Client: How does a small protein grip a surface that mixes greasy side chains with polar loop backbone, paying for the water it displaces? My target is 2-C-methyl-D-erythritol 4-phosphate cytidylyltransferase from Eubacteriales, and my binder has 88 residues.

Target: MVSGIIVAAGRGSRMKAEQNKVYLPLCGKPVLQHTVQAFLDCSCIGELVIVTRACDVEQCRALFQEQGVKIVEGGATRQESVYRGLRQITGDIAVIHDGARALVTPALIGQTVLACREHGAAAAGVQCKDTLKTVDANGFIVGTPDRNVTYQIQTPQVFESEKIRVAHERALREHVEATDDCGLYERYFGRIKMVPGSYENIKLTTPEDLLLAERILEGRKGGFYADRTGI

Starting binder: MEDLSDEELRERIYRLLARRAGEYGANAQRHIEKIKRLLEAGEDEEAARALYDLYVRALKPELSGPEDAEFRRLLAVFFRRVEEARRQ

Computed backbone of the complex, before any changes:
């Protein structure tokens, strides 16, 4: 069974005073609702867990509880919030996804799961469009990564559940922090297959992102499946 | 298996799929119910697309044994008939 974990705790539970942007409207529905629907529309997802801030739990339940989605209170960090989600899943494959990436498609989710089954771990990403630079502590440019082999990582990030759970547990004991779940898996296990993502699979963090996301969703209108199936 | 009517083929696929529903979580069961409704309505092209996605992404990696071989054979016949009907 494949278990989805949608991380919607913002900067973690300690940032209760800020508006959680995943509940802002996008085409008449909360951002998070689009993300959840993409997972529910993916036939390979057997169960779904949402990890959200303590102050958002009741709102999250109001939106999703009747769809059989599990709601879990997040931790102080994204890494802790993912771990809390991992303790609640029952599947042998874990799909970890940012709640703010509302434009993910069921196809991308499914492709990343297949790649995980073949290779043991997989993550979505896109080749960098812009030249990247490394900068030192004094603000001077010190290097230029090779753009041909440099990717912007996205979610979904997909792993065998036991391995990624062990990676999180070891990181907790060793006081290791990573910016994503790939960083933990790389540290303790091994290689991760890069799956071609989408430049539309953006993280919605600004009002401008929401405007762009509405344009993208409007361009998808008239999809035969979406109109007729209600999934 | 090739002697089954379209109605008999749909019923066999649905019955085998429903027997396996208990092996999957609530969301996967919801997708199986959608496929059931499409098959019952004779919406074979839509059912075939949903069955293909479910089979390739969820079932194929985990299928084994004689029952799974029968299920694959039923799906192969169904997909072939849908493709033949679409070409006409």
């Amino acid at each position: 069974m494949v278990s989805g974990i949608i991380v919607a705790a913002g900067r973690g539970s300690r940032m209760k005073a800020e508006q959680n942007k995943v509940y802002l409207p996008l085409c008449g529905k909360p951002v998070l609702q689009h993300t959840v629907q993409a997972f529910l529309d993916c036939s390979c997802i057997g169960e779904l867990v949402i990890v959200t801030r303590a102050c958002d739990v009741e709102q999250c339940r109001a939106l999703f509880q009747e769809q059989g989605v599990k709601i879990v209170e997040g931790g102080a960090t994204r890494q802790e919030s993912v771990y809390r989600g991992l303790r609640q899943i029952t599947g042998d494959i874990a799909v970890i996804h940012d709640g703010a990436r509302a434009l993910v498609t069921p196809a991308l989710i499914g492709q990343t799961v297949l790649a995980c089954r073949e290779h043991g771990a997989a993550a979505a990403g896109v080749q960098c469009k812009d030249t990247l630079k490394t900068v030192d502590a004094n603000g001077f440019i010190v290097g230029t990564p090779d753009r041909n082999v440099t990717y912007q990582i996205q979610t979904p990030q997909v792993f065998e559940s036991e391995k990624i759970r062990v990676a999180h547990e070891r990181a907790l004991r060793e006081h290791v922090e990573a910016t994503d779940d790939c960083g933990l898996y790389e540290r303790y296990f091994g290689r991760i297959k890069m799956v071609p993502g989408s430049y539309e699979n953006i993280k919605l963090t600004t009002p401008e992102d929401l405007l762009l996301a509405e344009r993208i969703l409007e361009g998808r209108k008239g999809g035969f499946y979406a109109d007729r199936t209600g999934i | 298996m090739e002697d089954l009517s379209d109605e008999e083929l749909r019923e066999r696929i649905y019955r085998l799929l429903a027997r396996r529903a208990g092996e999957y979580g609530a969301n996967a069961q919801r997708h199986i119910e959608k496929i059931k409704r499409l098959l019952e309505a004779g919406e074979d092209e839509e059912a075939a697309r949903a069955l293909y996605d479910l089979y390739v992404r969820a079932l194929k990696p985990e299928l084994s044994g004689p029952e799974d071989a029968e299920f694959r054979r039923l799906l192969a016949v169904f997909f072939r008939r849908v493709e033949e009907a679409r070409r006409q």

Consultant: It needs to match both shape and chemistry. Every structure and binding outcome here is computed, not measured. The starting binder has no reliably predicted placement on the target.

Client: Can a binder mutant with Asn27→Ile, Arg49→Asn and Asp53→Trp out-bind the start?

Consultant: No, it is predicted to fall short. These swaps in helices 2 and 3 add greasy surface and remove two charges, but no dependable interface emerges.

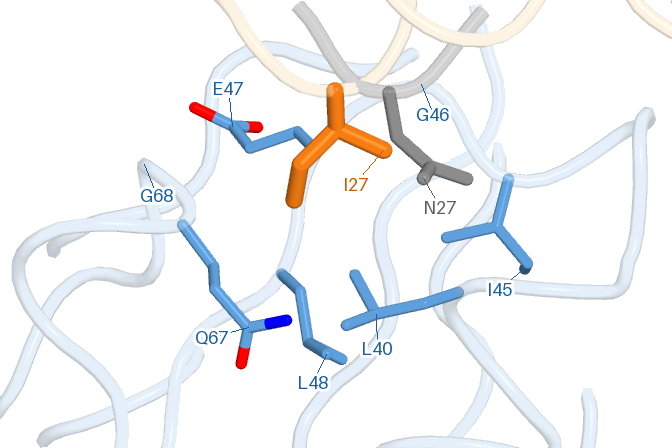
Asn27→Ile near target Leu40, Gly46 and Leu48, with the old side chain gray, the new one orange and target residues blue. Only one of the repeated predictions is pictured each time, with dashes for its possible hydrogen bonds; the description keeps to bonds found in a majority of the models.

Client: Which way, if any, do Tyr24→Ile, Asn27→His and Glu62→Tyr move binding?

Consultant: Downward, in the prediction. A loop loses an aromatic ring while helices 2 and 3 each gain one, and the docking stays uncertain.

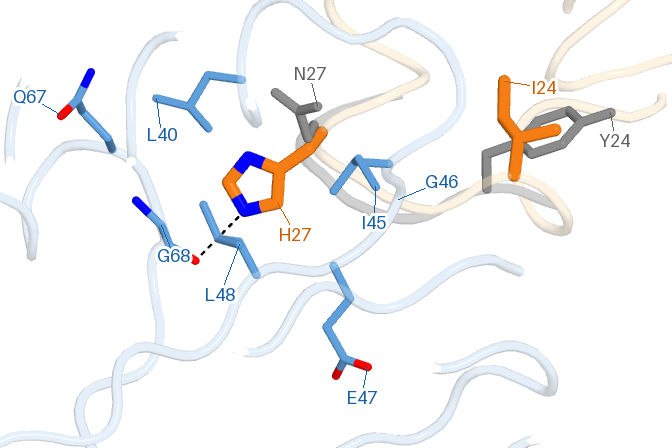
Asn27→His and Tyr24→Ile with target Leu40, Gly46 and Gln67.

Client: Do Asn27→Pro, Arg49→Lys and Val56→Ala tend to improve or spoil binding?

Consultant: They tend to spoil modelled binding. Proline may strain helix 2, though without a trustworthy pose I cannot single it out.

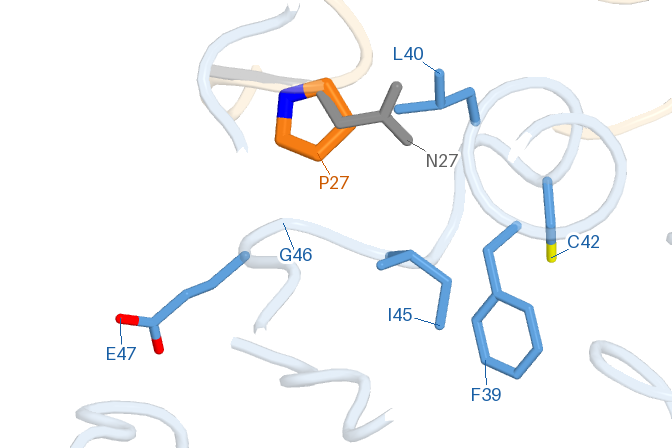
Asn27→Pro near target Phe39, Leu40 and Ile45.

Client: Any binding penalty from Arg49→His, Asp53→Glu and Val56→Ser?

Consultant: Yes, a predicted penalty. Helix 3 keeps an acid at 53, loses a greasy valine and finds no definite place to sit.

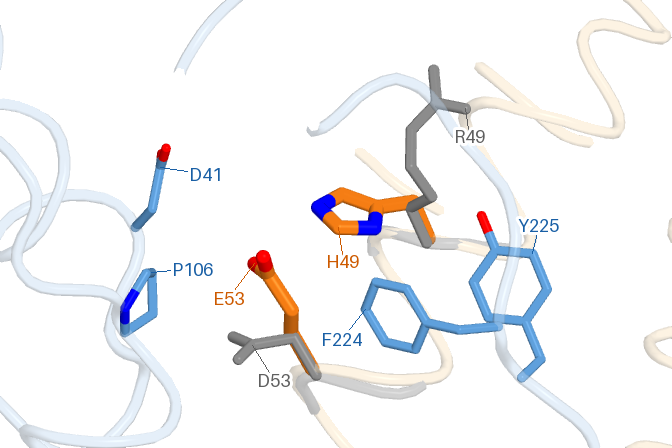
Arg49→His and Asp53→Glu near target Asp41, Phe224 and Tyr225, with the old binder overlaid on the new pose.

Client: What's the verdict on His31→Pro, Arg49→Glu and Pro61→Ile?

Consultant: Unfavourable, with weaker computed binding. Helix 2 gains a proline, while helix 3 loses one and reverses a charge. No reliable contacts show which matters.

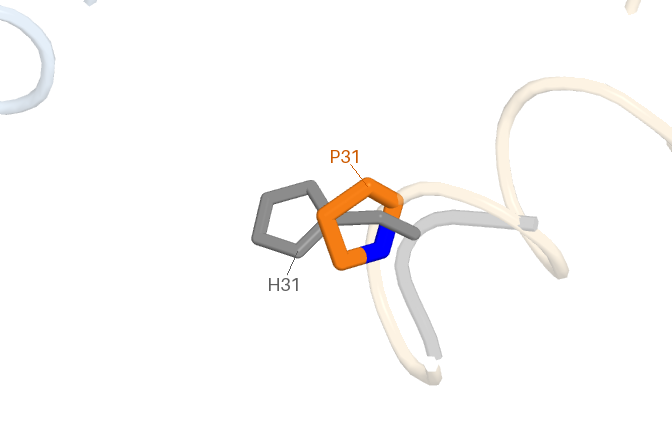
His31→Pro, with the old binder overlaid on the new pose and no target residue close enough to draw.

Client: Can Ala21→Arg, Gly25→Asn and Val56→Ile beat the start?

Consultant: No, predicted binding is weaker. Side chains grow in helix 1, the following loop and helix 3, without settling the binder anywhere.

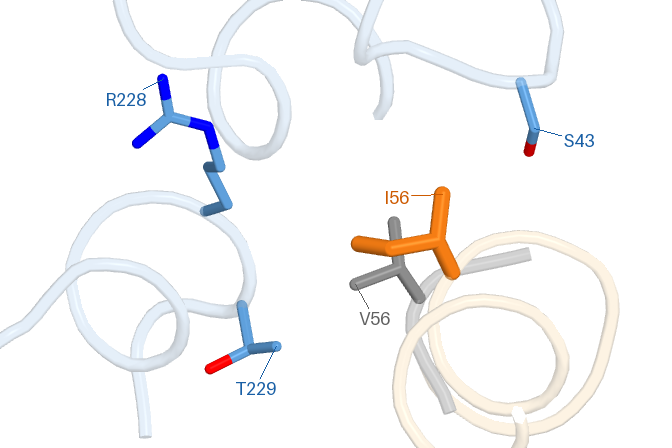
Val56→Ile near target Ser43, Arg228 and Thr229, with the old binder overlaid on the new pose.

Client: In what direction do Ala26→Ser and Asp53→Trp take binding?

Consultant: Downward, as modelled. Helix 2 gains a hydroxyl and helix 3 a broad ring, but neither has an identifiable partner.

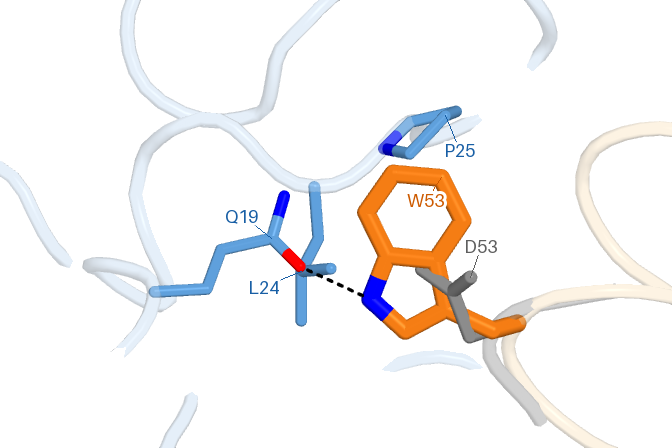
Asp53→Trp near target Gln19, Leu24 and Pro25, with the old binder overlaid on the new pose.

Client: Do His31→Ser, Arg57→Gln and Glu62→Trp help or harm?

Consultant: They harm predicted binding. Two charges leave helix 3 and a ring leaves helix 2, and placement remains unresolved.

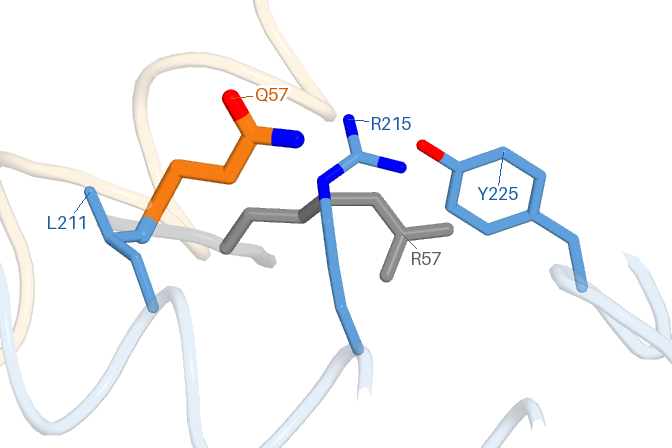
Arg57→Gln near target Leu211, Arg215 and Tyr225, with the old binder overlaid on the new pose.

Client: Is there a cost to Leu16→Ala with Asp53→Trp?

Consultant: Yes, a computed one. Trimming leucine in helix 1 might loosen the binder's fold, but there is no credible interface to explain the loss.

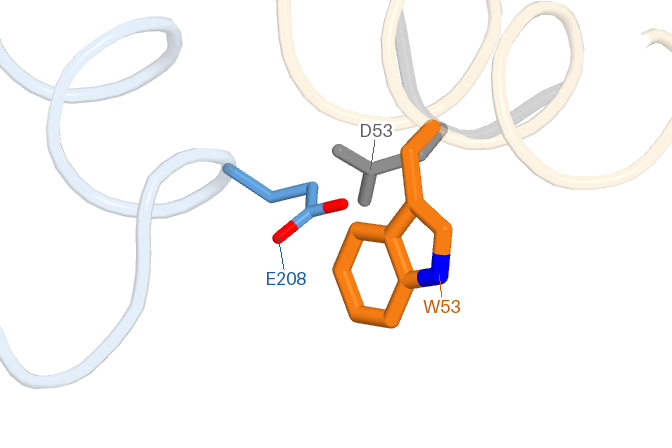
Asp53→Trp near target Glu208, with the old binder overlaid on the new pose.

Client: Your verdict on Arg57→Ile with Phe71→Leu?

Consultant: Unfavourable in the prediction. Helix 3 becomes greasier and helix 4 loses a ring, with the docking still in doubt.

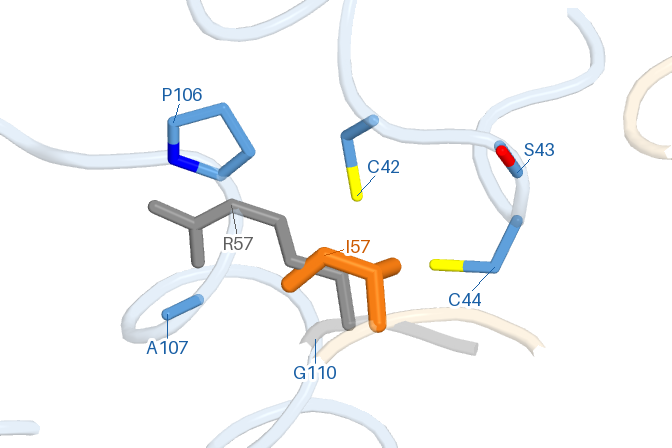
Arg57→Ile near target Cys44, Pro106 and Gly110, with the old binder overlaid on the new pose.

Client: Can Arg30→Tyr, Arg49→Ile and Ala58→Met outdo the start?

Consultant: No, this mutant is expected to bind less well and has no firm pose. Simply making helices 2 and 3 greasier seems insufficient. The start remains the best design so far.

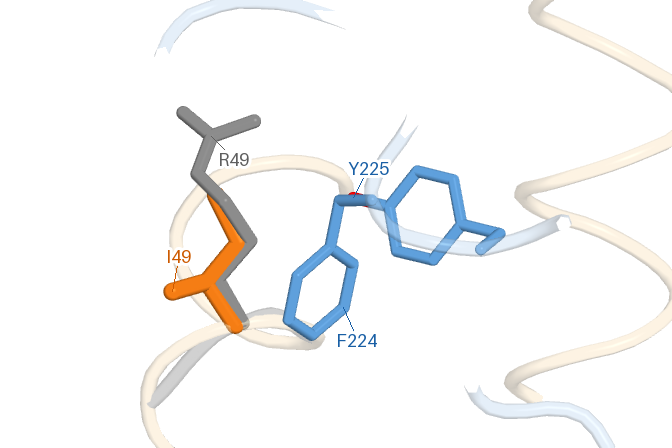
Arg49→Ile near target Phe224 and Tyr225, with the old binder overlaid on the new pose.

Client: Where do Asp53→Trp and Arg57→Ile send binding?

Consultant: Sharply upward in the prediction, and both swaps are kept. A defined interface appears. Binder Trp53 lies against target Cys44, Gly110, Leu114 and Ile231, and hydrogen-bonds to the Ile231 backbone. One helical turn along, Ile57 also meets Leu114, while its backbone hydrogen-bonds to target Arg117.

Two charged residues have become a continuous greasy ridge, which plausibly suits this largely nonpolar patch. Each swap appears in losing mutants without the other, so they may work as a pair, although those mutants carry other changes too.

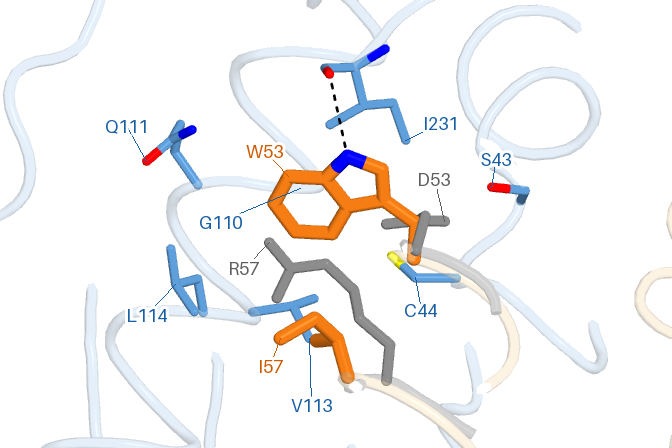
Arg57→Ile and Asp53→Trp with target Cys44, Gly110, Leu114 and Ile231.

Client: Do Ala50→Phe and Leu54→His improve or spoil the best design so far?

Consultant: They spoil predicted binding badly and are dropped. Binder Ala50 and Leu54, in helix 3, only graze target Ser43 beforehand; afterwards the whole placement is uncertain. The rings may crowd a close approach, or histidine may disturb the binder's own packing.

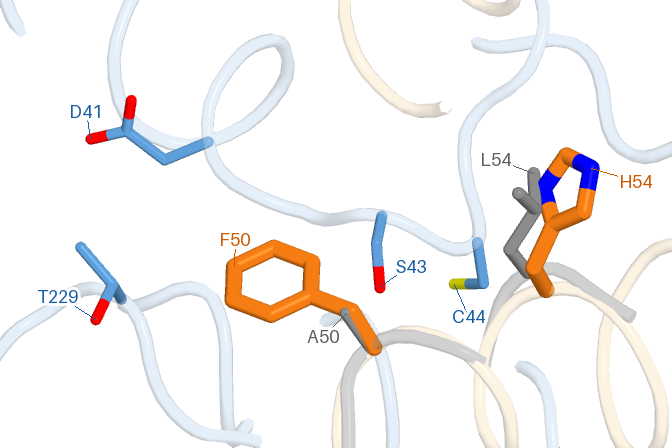
Ala50→Phe and Leu54→His near target Asp41, Ser43 and Cys44, with the mutant overlaid on the earlier pose.

Client: Any penalty from Lys36→Arg, Arg49→Asn and Ser64→Thr?

Consultant: None; the prediction is a bonus, and all three stay. Binder Arg49 just brushes target Ile231, whereas Asn49 lightly touches Thr229, Gly230 and Ile231. A shorter, neutral side chain may fit more easily beside this tail. Position 36 in helix 2 and loop position 64 make no lasting target contact before or after, so the contacts explain little of the gain.

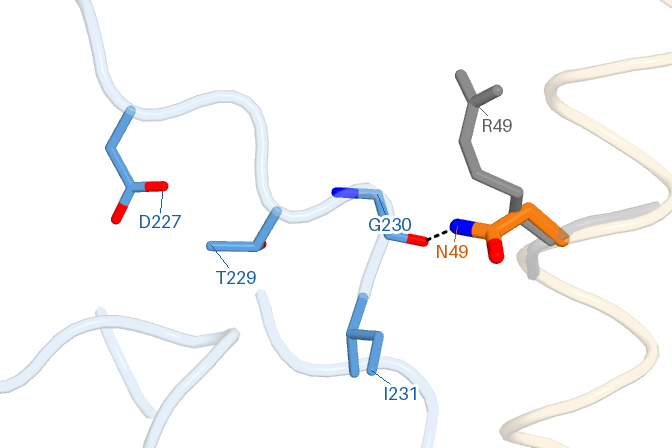
Arg49→Asn beside target Thr229, Gly230 and Ile231.

Client: What's the verdict on Glu23→Gly, Asn27→Ile and Leu75→Val?

Consultant: Favourable: modelled binding improves, and all three are kept. Binder Asn27 hydrogen-bonds to the backbone of target Leu40, Ile45 and Gly46, and rests against Leu40 and Gly46. Ile27 gives up those bonds but extends the packing to Glu47, Leu48 and Gly68, perhaps a worthwhile trade between two leucines.

Its neighbours adjust. Binder Ala26 loses its contacts with target Gly46 and Gly68, His31 shifts a hydrogen bond from the Leu40 backbone to that of Ile45, Arg30 meets Gln67, and Trp53 reaches Ser43. Positions 23 and 75, in helices 1 and 4, have no persistent target contact either way, but Ile27 cannot take sole credit.

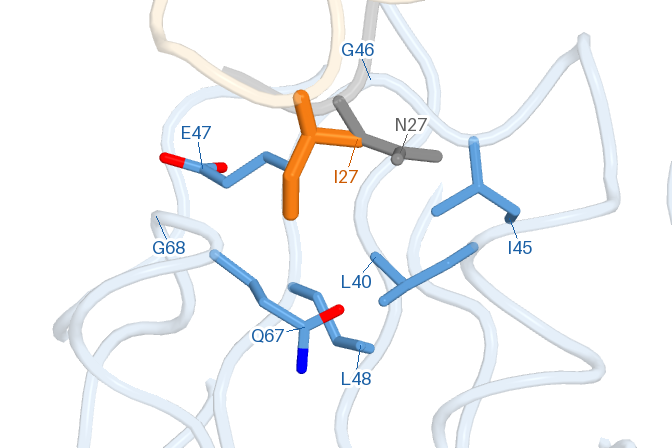
Asn27→Ile with target Leu40, Gly46, Glu47, Leu48 and Gly68.

Client: Which design is best overall?

Consultant: That last mutant, with a confident modelled interface and far better predicted binding than the start. It includes all three swaps of the first, losing mutant, so their value appears to depend on their company, possibly Ile57.

Final binder: MEDLSDEELRERIYRLLARRAGGYGAIAQRHIEKIRRLLEAGEDEEAANALYWLYVIALKPELTGPEDAEFRRLVAVFFRRVEEARRQ

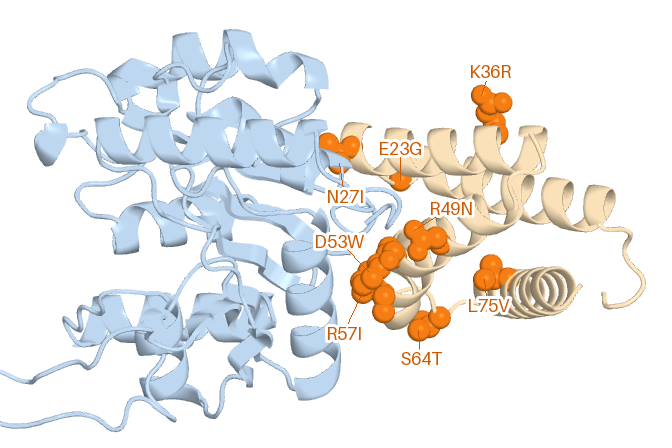
The final complex, with the target pale blue, the binder pale orange and side chains that differ from the start as orange spheres.

Client: So what does this target want?

Consultant: The predictions favour two greasy anchors with hydrogen bonds around them. On binder helix 3, that means a large aromatic at 53 and a branched hydrophobe at 57, sharing target Leu114. On helix 2, it means a branched hydrophobe at 27 against target Leu40 and Leu48.

Around these, binder Arg30 bonds to the backbone of target Gln67, and His31 to that of Cys42 and Ile45. The backbones of small Ala28 and Ala58 pair with target Gly46 and Met1 respectively. Binder Leu59 and Glu62 lie against Met1, and Pro61 against Arg117. Glu62 also sits near the like-charged target Asp92, a possible liability.

The predictions lean towards a short, neutral residue at 49. They argue against keeping the original charges at 53 and 57, putting rings at 50 and 54 together, and adding grease without a matching patch on the target.